# Mutations in a minibinder against a C-type lysozyme inhibitor domain-containing protein

The target is a C-type lysozyme inhibitor domain-containing protein.

Target sequence: MPMRLFGLVLLLIAAARSAEAASLPKDMLGAWASEPSACGEQASELGMTIEPKTVLFYEHGFDITKLTKLKDGSLKASGFSVADDGRAKSTLTLKQVSADTLLVGEQTYHRCKAKTP

Starting binder sequence: MFKSLAREIERLIEELEGKSPEERQKIRIRLYFRVRRFVRALNADGETFSEEEKEELERKFEEVFPDGASSEGKEDKKLEFLEELLRLAREKAQ

The predicted pose of the binder on its target:
Amino acid sequence: MPMRLFGLVLLLIAAARSAEAASLPKDMLGAWASEPSACGEQASELGMTIEPKTVLFYEHGFDITKLTKLKDGSLKASGFSVADDGRAKSTLTLKQVSADTLLVGEQTYHRCKAKTP
Amino acid sequence: MFKSLAREIERLIEELEGKSPEERQKIRIRLYFRVRRFVRALNADGETFSEEEKEELERKFEEVFPDGASSEGKEDKKLEFLEELLRLAREKAQ
């Protein structure tokens, strides 16, 4: 009588997803500008500042509540856009293309070489 | 560096002086973010302010904008704070 081994037990290794409080990477922090020449104008319309949980633009900002890493290496920030029309749930995509180049949405920013906090 | 910051602060003060209290209320969120970036720019140089001085500037900012971007009122205090920021920016520009 043949003994038959029924069933290979497949061990599914589920990668644990960590749910963390959102903070942007240290390498992104500091002052940026959509044109390098604007770096001498610390509060200019072309400037943008990255903080651990906030993106500051000229007259509006984005408060980050969650970060998700996407397959192409970009970060999807979930949170709230804050502007003249108030506070609205929204998303913002950030991708550091190089040490001195950051893509925020579809806008390219260049690192300003002033001291960082 | 701080010369351009002083110019931007001065322009905002002039803009506000030409507005009624109701008009200032309509731009309160834009004002918040402009002033927040002025404070960040002033505090970015760790060698010109001690950590205690940076914290005091942040505390004064929070007093003027106690509800963040949604803060209403305190228009005289907002102008006084901008005049202080302008003075600091001019000092740092030297």

All structures and outcomes here are computed predictions, and none is a laboratory measurement.

## Arginine 37 to threonine

Mutating arginine 37 to threonine in the binder's second helix leaves the variant far behind the starting design in the prediction. Arg37 hydrogen bonds to the backbone of target Gln42 and Ser44 and rests against Ala43, Gly47 and Leu56. Threonine, probably too short to span that distance, only grazes target Ala43 and Phe57. The starting design remains the parent sequence, the best so far and the basis of each new variant.

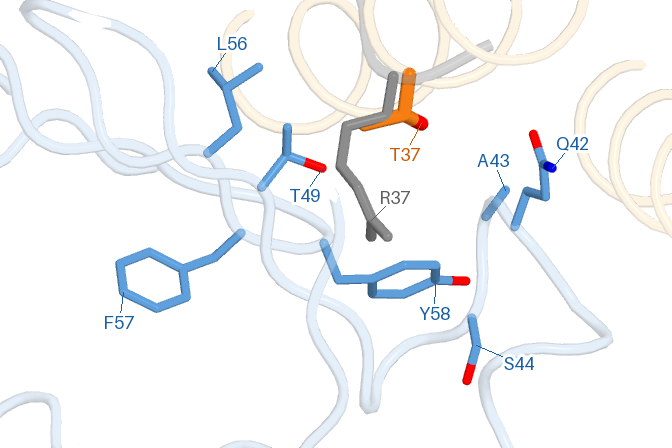
Arginine 37 to threonine, with the old side chain in gray, the new one in orange and target residues, including Gln42, Ala43 and Ser44, in blue. The close-ups each come from a single predicted structure, whose polar contacts are dashed; the discussion ignores those that don't recur across predictions.

## Arginine 30 to phenylalanine

The mutation of arginine 30 to phenylalanine, also in helix 2, underperforms heavily in silico. The ring keeps the arginine's contact with target Glu59 but loses the packing and salt bridge with Asp84. A nonpolar group appears poorly suited to these acidic neighbors.

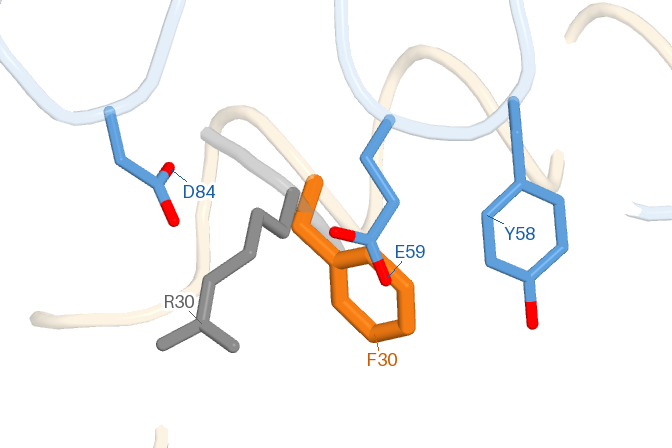
Arginine 30 to phenylalanine beside target Tyr58, Glu59 and Asp84.

## Arginine 37 to glutamine

Changing arginine 37 to glutamine gives a far inferior variant by the score. The binder can no longer be placed reliably, so its new contacts are unknown. Glutamine is shorter and uncharged, and may be unable to replace arginine's bonds to the target backbone.

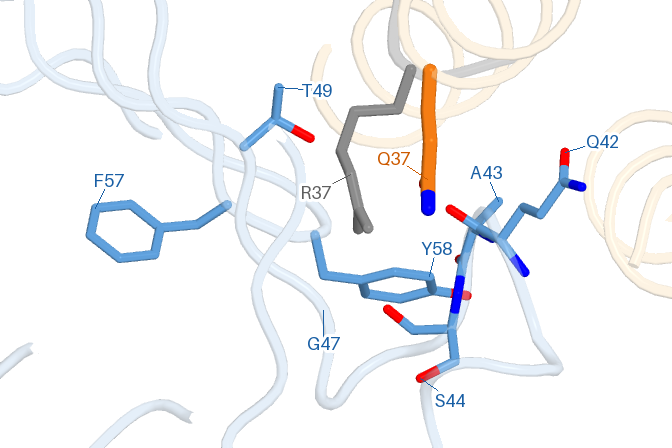
Arginine 37 to glutamine, overlaid on the parent pose near target Gln42, Ser44 and Gly47.

## Arginine 37 to lysine

With arginine 37 to lysine, the variant comes out far behind in the prediction. Lysine still bonds to the backbone of target Gln42, but loses Ser44 and shifts its packing to Phe57 and Tyr58. Positive charge alone seems insufficient, perhaps because an amine cannot bridge backbone groups as arginine's broad guanidinium does.

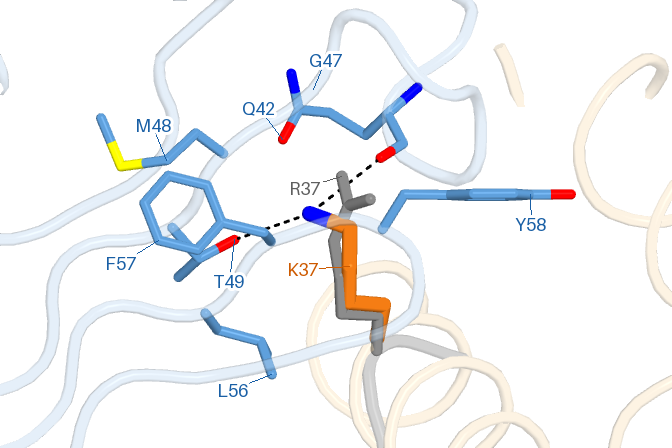
Arginine 37 to lysine among target Gln42, Phe57 and Tyr58.

## Arginine 37 to glycine

The arginine 37 to glycine variant underperforms by a wide margin in silico. Removing the side chain removes its hydrogen bonds and leaves only faint contact with target Ala43. Binder Ser4 also loses its bond to target Gly40, and glycine's flexibility may weaken the helix.

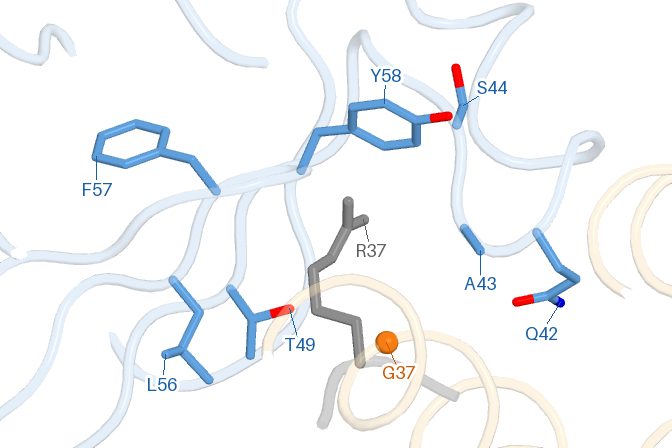
Arginine 37 to glycine, with target Gln42, Ala43 and Ser44.

## Arginine 30 to lysine, phenylalanine 33 to alanine, glutamate 47 to isoleucine

Together, arginine 30 to lysine, phenylalanine 33 to alanine and glutamate 47 to isoleucine are far inferior by the score. In the parent sequence, Arg30 pairs with target Asp84, Phe33 covers a patch around target Leu56, and the loop residue Glu47 pairs with target Lys115. The variant has no dependable pose, and the loss cannot be assigned to one mutation.

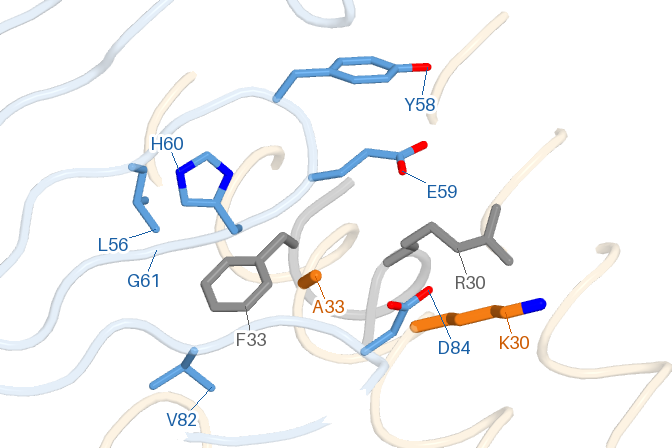
Phenylalanine 33 to alanine and arginine 30 to lysine, near target Leu56, Val82 and Asp84.

## Arginine 34 to methionine

Arginine 34 to methionine, in helix 2, falls far behind in the prediction. Methionine preserves the packing against target Tyr58 and Glu59 but lacks the hydrogen bond to Tyr58, suggesting that the polar tip matters. Binder Ser4, Ile29 and Arg37 also lose contacts, and new salt bridges from Arg11 and Arg30 to target Glu59 do not compensate.

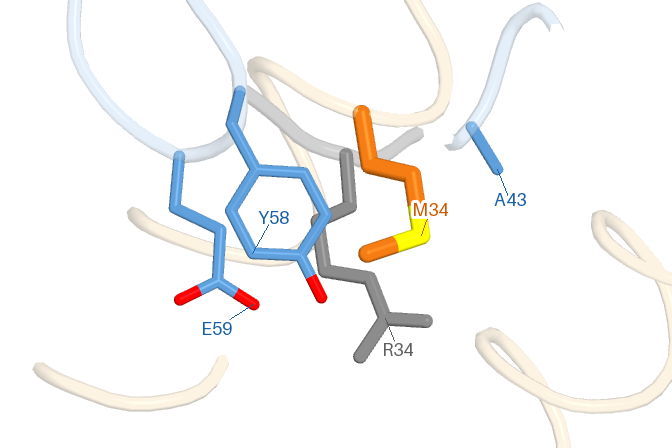
Arginine 34 to methionine beside target Ala43, Tyr58 and Glu59.

## Methionine 1 to arginine

Mutating methionine 1 to arginine leaves the score essentially unchanged. Either residue at the binder's amino terminus only brushes target Gly40 and Gln42. The bond from binder Ser4 to target Gly40 disappears at no evident cost. The mutation is not carried forward.

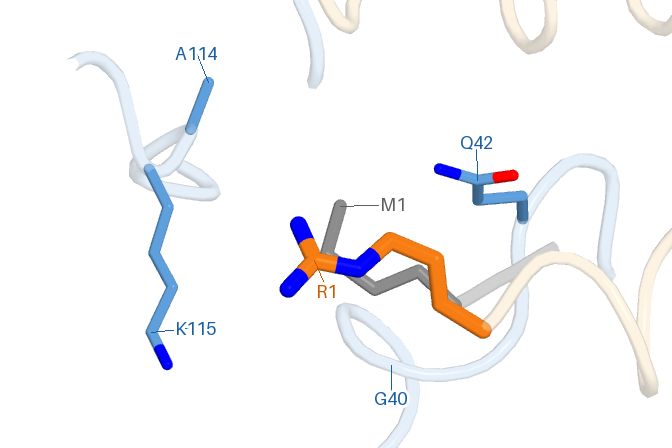
Methionine 1 to arginine near target Gly40 and Gln42.

## Methionine 1 to glutamine, leucine 5 to phenylalanine, arginine 37 to tyrosine

A variant combining methionine 1 to glutamine, leucine 5 to phenylalanine and arginine 37 to tyrosine strongly underperforms in silico. Its placement on the target is uncertain. Binder Met1 and Leu5 make only marginal contact in the parent sequence, so losing Arg37 is the likeliest cause, although this variant does not isolate it.

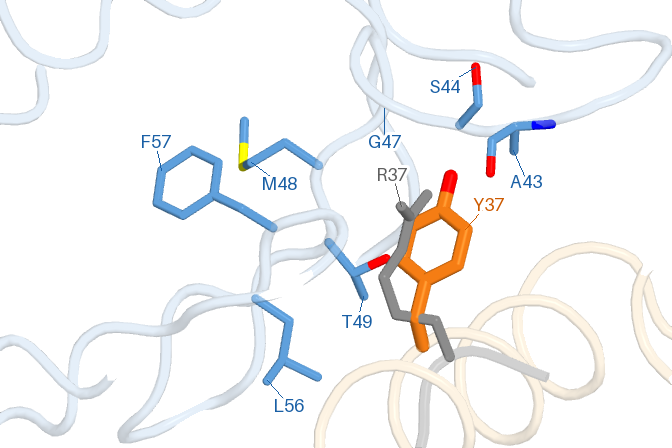
Arginine 37 to tyrosine among target Ser44, Gly47 and Leu56.

## Arginine 30 to histidine

Arginine 30 to histidine is inferior by the score, though less severely than phenylalanine at this position. Histidine packs against and hydrogen bonds to target Glu59 and Asp84, but the Asp84 salt bridge is gone. A polar, mostly neutral ring appears to be only a partial substitute for a positive charge.

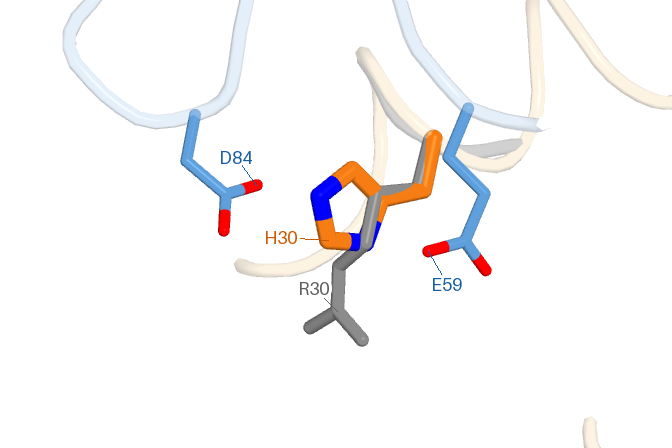
Arginine 30 to histidine with target Glu59 and Asp84.

## Phenylalanine 33 to threonine

The prediction puts phenylalanine 33 to threonine far behind the parent sequence. The original ring extends from helix 2 across target Leu56, Glu59, His60, Gly61 and Val82. No reliable complex emerges with threonine, which is probably too small to cover this surface.

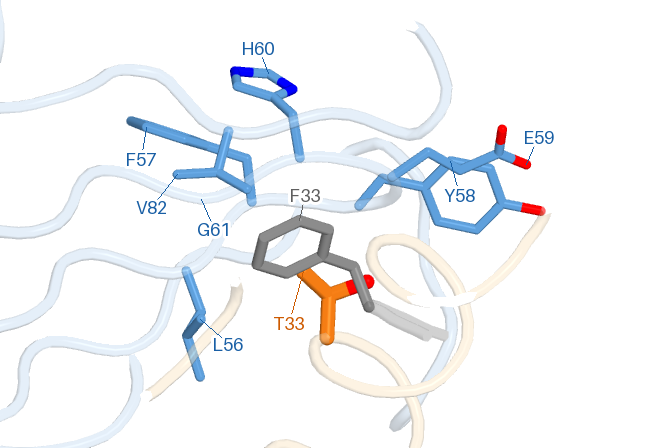
Phenylalanine 33 to threonine facing target Leu56, His60, Gly61 and Val82.

## Arginine 37 to methionine

In silico, arginine 37 to methionine underperforms greatly, and the variant has no trustworthy pose. Methionine is long and flexible, but its side chain cannot donate hydrogen bonds to the backbone of target Gln42 and Ser44. Length alone therefore seems insufficient.

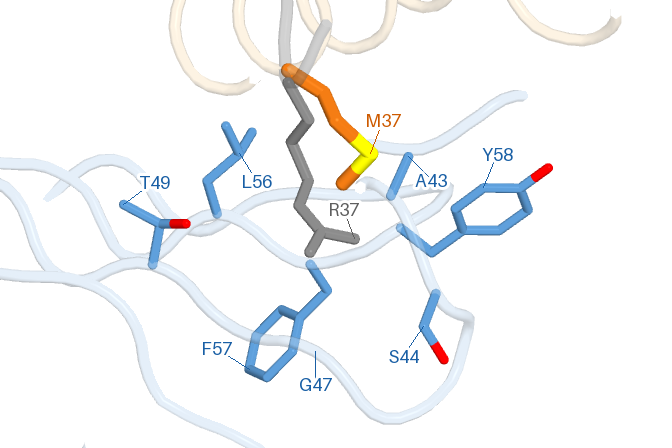
Arginine 37 to methionine near target Ser44, Gly47 and Leu56.

## Phenylalanine 38 to tryptophan

Phenylalanine 38 to tryptophan, in helix 2, comes out about level in the prediction. Packing against target Ala43 becomes a glancing contact, while binder Arg37 loses its own Ala43 contact and gains a hydrogen bond to target Thr49. The larger ring appears tolerated but is not adopted.

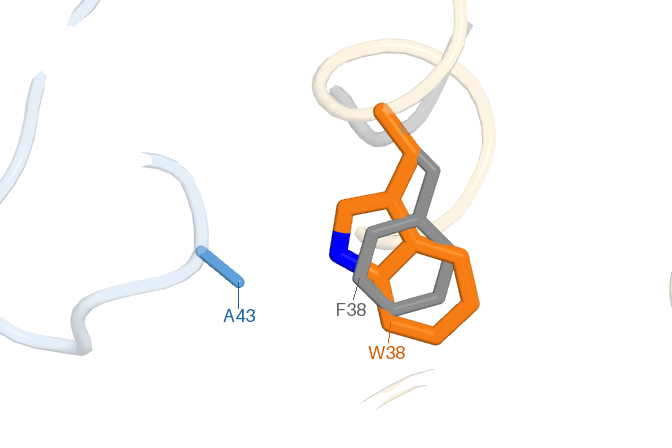
Phenylalanine 38 to tryptophan beside target Ala43.

## Arginine 36 to leucine, arginine 37 to phenylalanine, arginine 40 to glutamate

Combining arginine 36 to leucine, arginine 37 to phenylalanine and arginine 40 to glutamate yields a far inferior score. The mutations remove Arg37's hydrogen bond donors and the charges with which binder Arg36 and Arg40 engage target Glu51, which the new glutamate may repel. The pose is unresolved, and the individual effects cannot be separated.

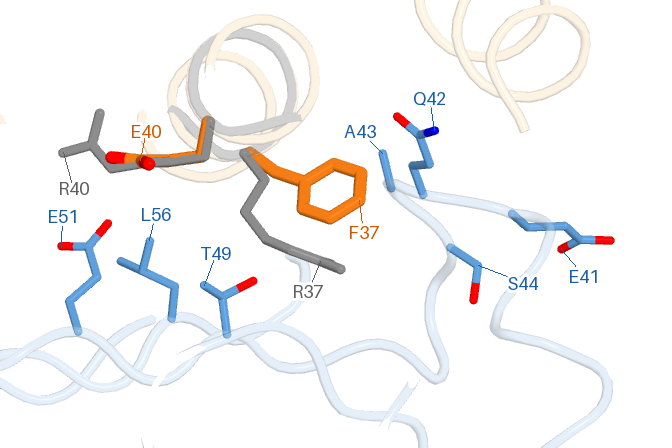
Arginine 37 to phenylalanine and arginine 40 to glutamate, overlaid on the parent pose near target Gln42, Glu51 and Leu56.

## Isoleucine 29 to valine

The isoleucine 29 to valine variant comes out ahead in the prediction. Valine, one carbon smaller, keeps this helix 2 position against target Val82 and Ala83, and binder Arg37 gains packing with target Phe57. These small differences do not clearly explain the gain. This variant becomes the parent sequence.

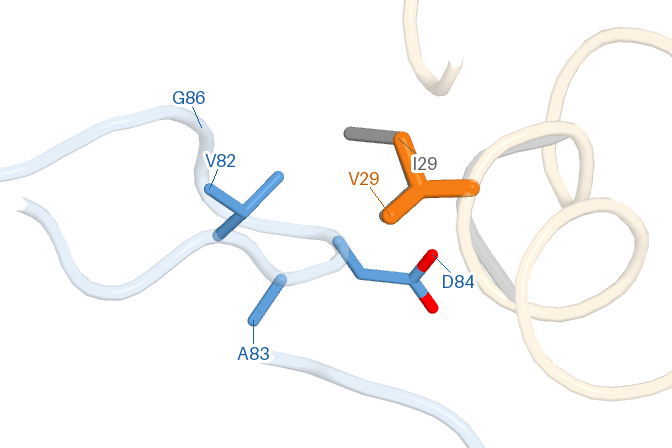
Isoleucine 29 to valine beside target Val82 and Ala83.

## Methionine 1 to glutamine, glutamate 8 to tryptophan, arginine 36 to leucine

Adding methionine 1 to glutamine, glutamate 8 to tryptophan and arginine 36 to leucine gives a variant that outperforms the Val29 parent sequence in silico. In helix 1, Glu8 rests only on target Ala43, whereas Trp8 also covers Ser44 and Tyr58 and hydrogen bonds to Glu41. Target Glu41 additionally gains a hydrogen bond from binder Ser4 and a salt bridge from Arg7.

Binder Leu36 keeps the contact with target Leu56 but gives up the Glu51 salt bridge, and Gln1 touches target Gly40 more lightly than Met1 does. Closer engagement of helix 1 plausibly explains the gain, but no single mutation can be credited. All three join Val29 in the parent sequence.

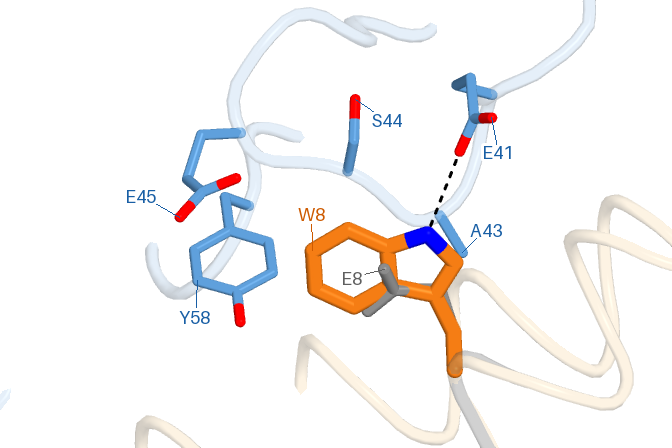
Glutamate 8 to tryptophan among target Glu41, Ala43, Ser44 and Tyr58.

## Valine 29 to alanine, arginine 30 to lysine, arginine 37 to histidine

With valine 29 to alanine, arginine 30 to lysine and arginine 37 to histidine, the variant lands far behind in the prediction. Ala29 loses target Val82 and contacts Asp84, while Lys30 keeps the salt bridge to target Asp84. In the current parent sequence, Arg37 bonds to the backbone of target Gln42, Gly47 and Phe57, and histidine retains only the Phe57 bond. Helix 1 also loses its bonds to target Glu41. Histidine's shorter reach probably contributes, though the mutations are not separated.

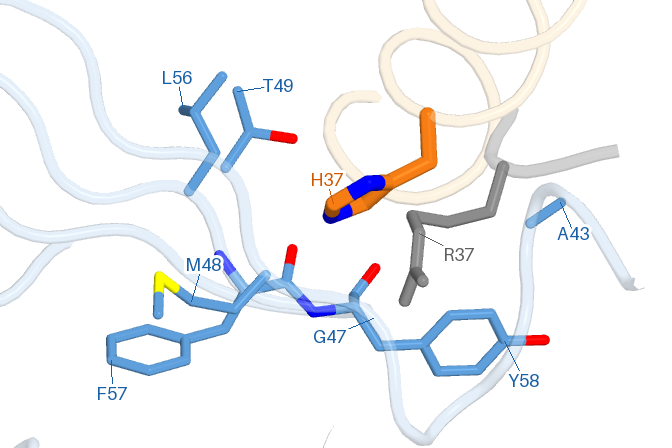
Arginine 37 to histidine near target Gly47, Leu56 and Phe57.

## Arginine 7 to glutamine

Arginine 7 to glutamine, in helix 1, is far inferior by the score. The salt bridge to target Glu41 disappears, and glutamine finds no lasting partner on the target. Binder Ser4 and Trp8 also lose their bonds to Glu41, and Trp8 leaves target Ser44. This suggests that Arg7 holds the surrounding network in place.

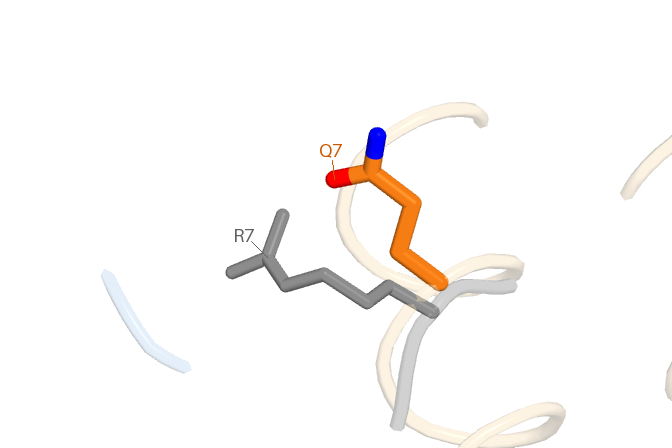
Arginine 7 to glutamine, with the parent binder overlaid on the variant's pose and no target residue near enough to draw.

## Final design and target preferences

The best design carries methionine 1 to glutamine, glutamate 8 to tryptophan, isoleucine 29 to valine and arginine 36 to leucine. It comes out ahead of the starting design, with a confidently predicted interface.

Final binder sequence: QFKSLARWIERLIEELEGKSPEERQKIRVRLYFRVLRFVRALNADGETFSEEEKEELERKFEEVFPDGASSEGKEDKKLEFLEELLRLAREKAQ

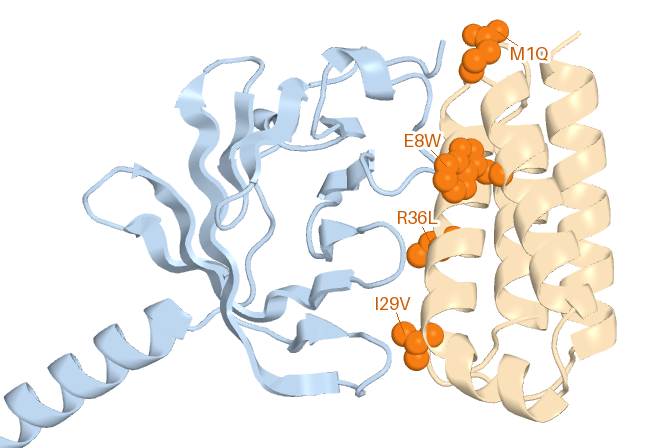
The final complex, with the target in pale blue, the binder in pale orange and side chains that differ from the start as orange spheres.

The predictions favor an interface built on helix 2. Binder position 37 calls for arginine, which appears to combine the reach and hydrogen bond donors needed for the target backbone. Position 33 favors a large hydrophobic ring over target Leu56 and Val82. Arginine is preferred at position 30, opposite target Asp84, and at position 34, opposite target Tyr58 and Glu59.

Around this core, valine is favored over isoleucine at binder position 29, and position 38 accepts phenylalanine or tryptophan. Leu36 against target Leu56 and Arg40 paired with target Glu51 fit the best model, although neither position is tested alone. On helix 1, that model uses Ser4, Arg7 and Trp8 to engage target Glu41, with the clearest evidence for Arg7.

The predictions argue against replacing binder Arg37, even with lysine, against shrinking Phe33, and against removing the positive charge at position 30 or 34, or at position 7 once it pairs with target Glu41.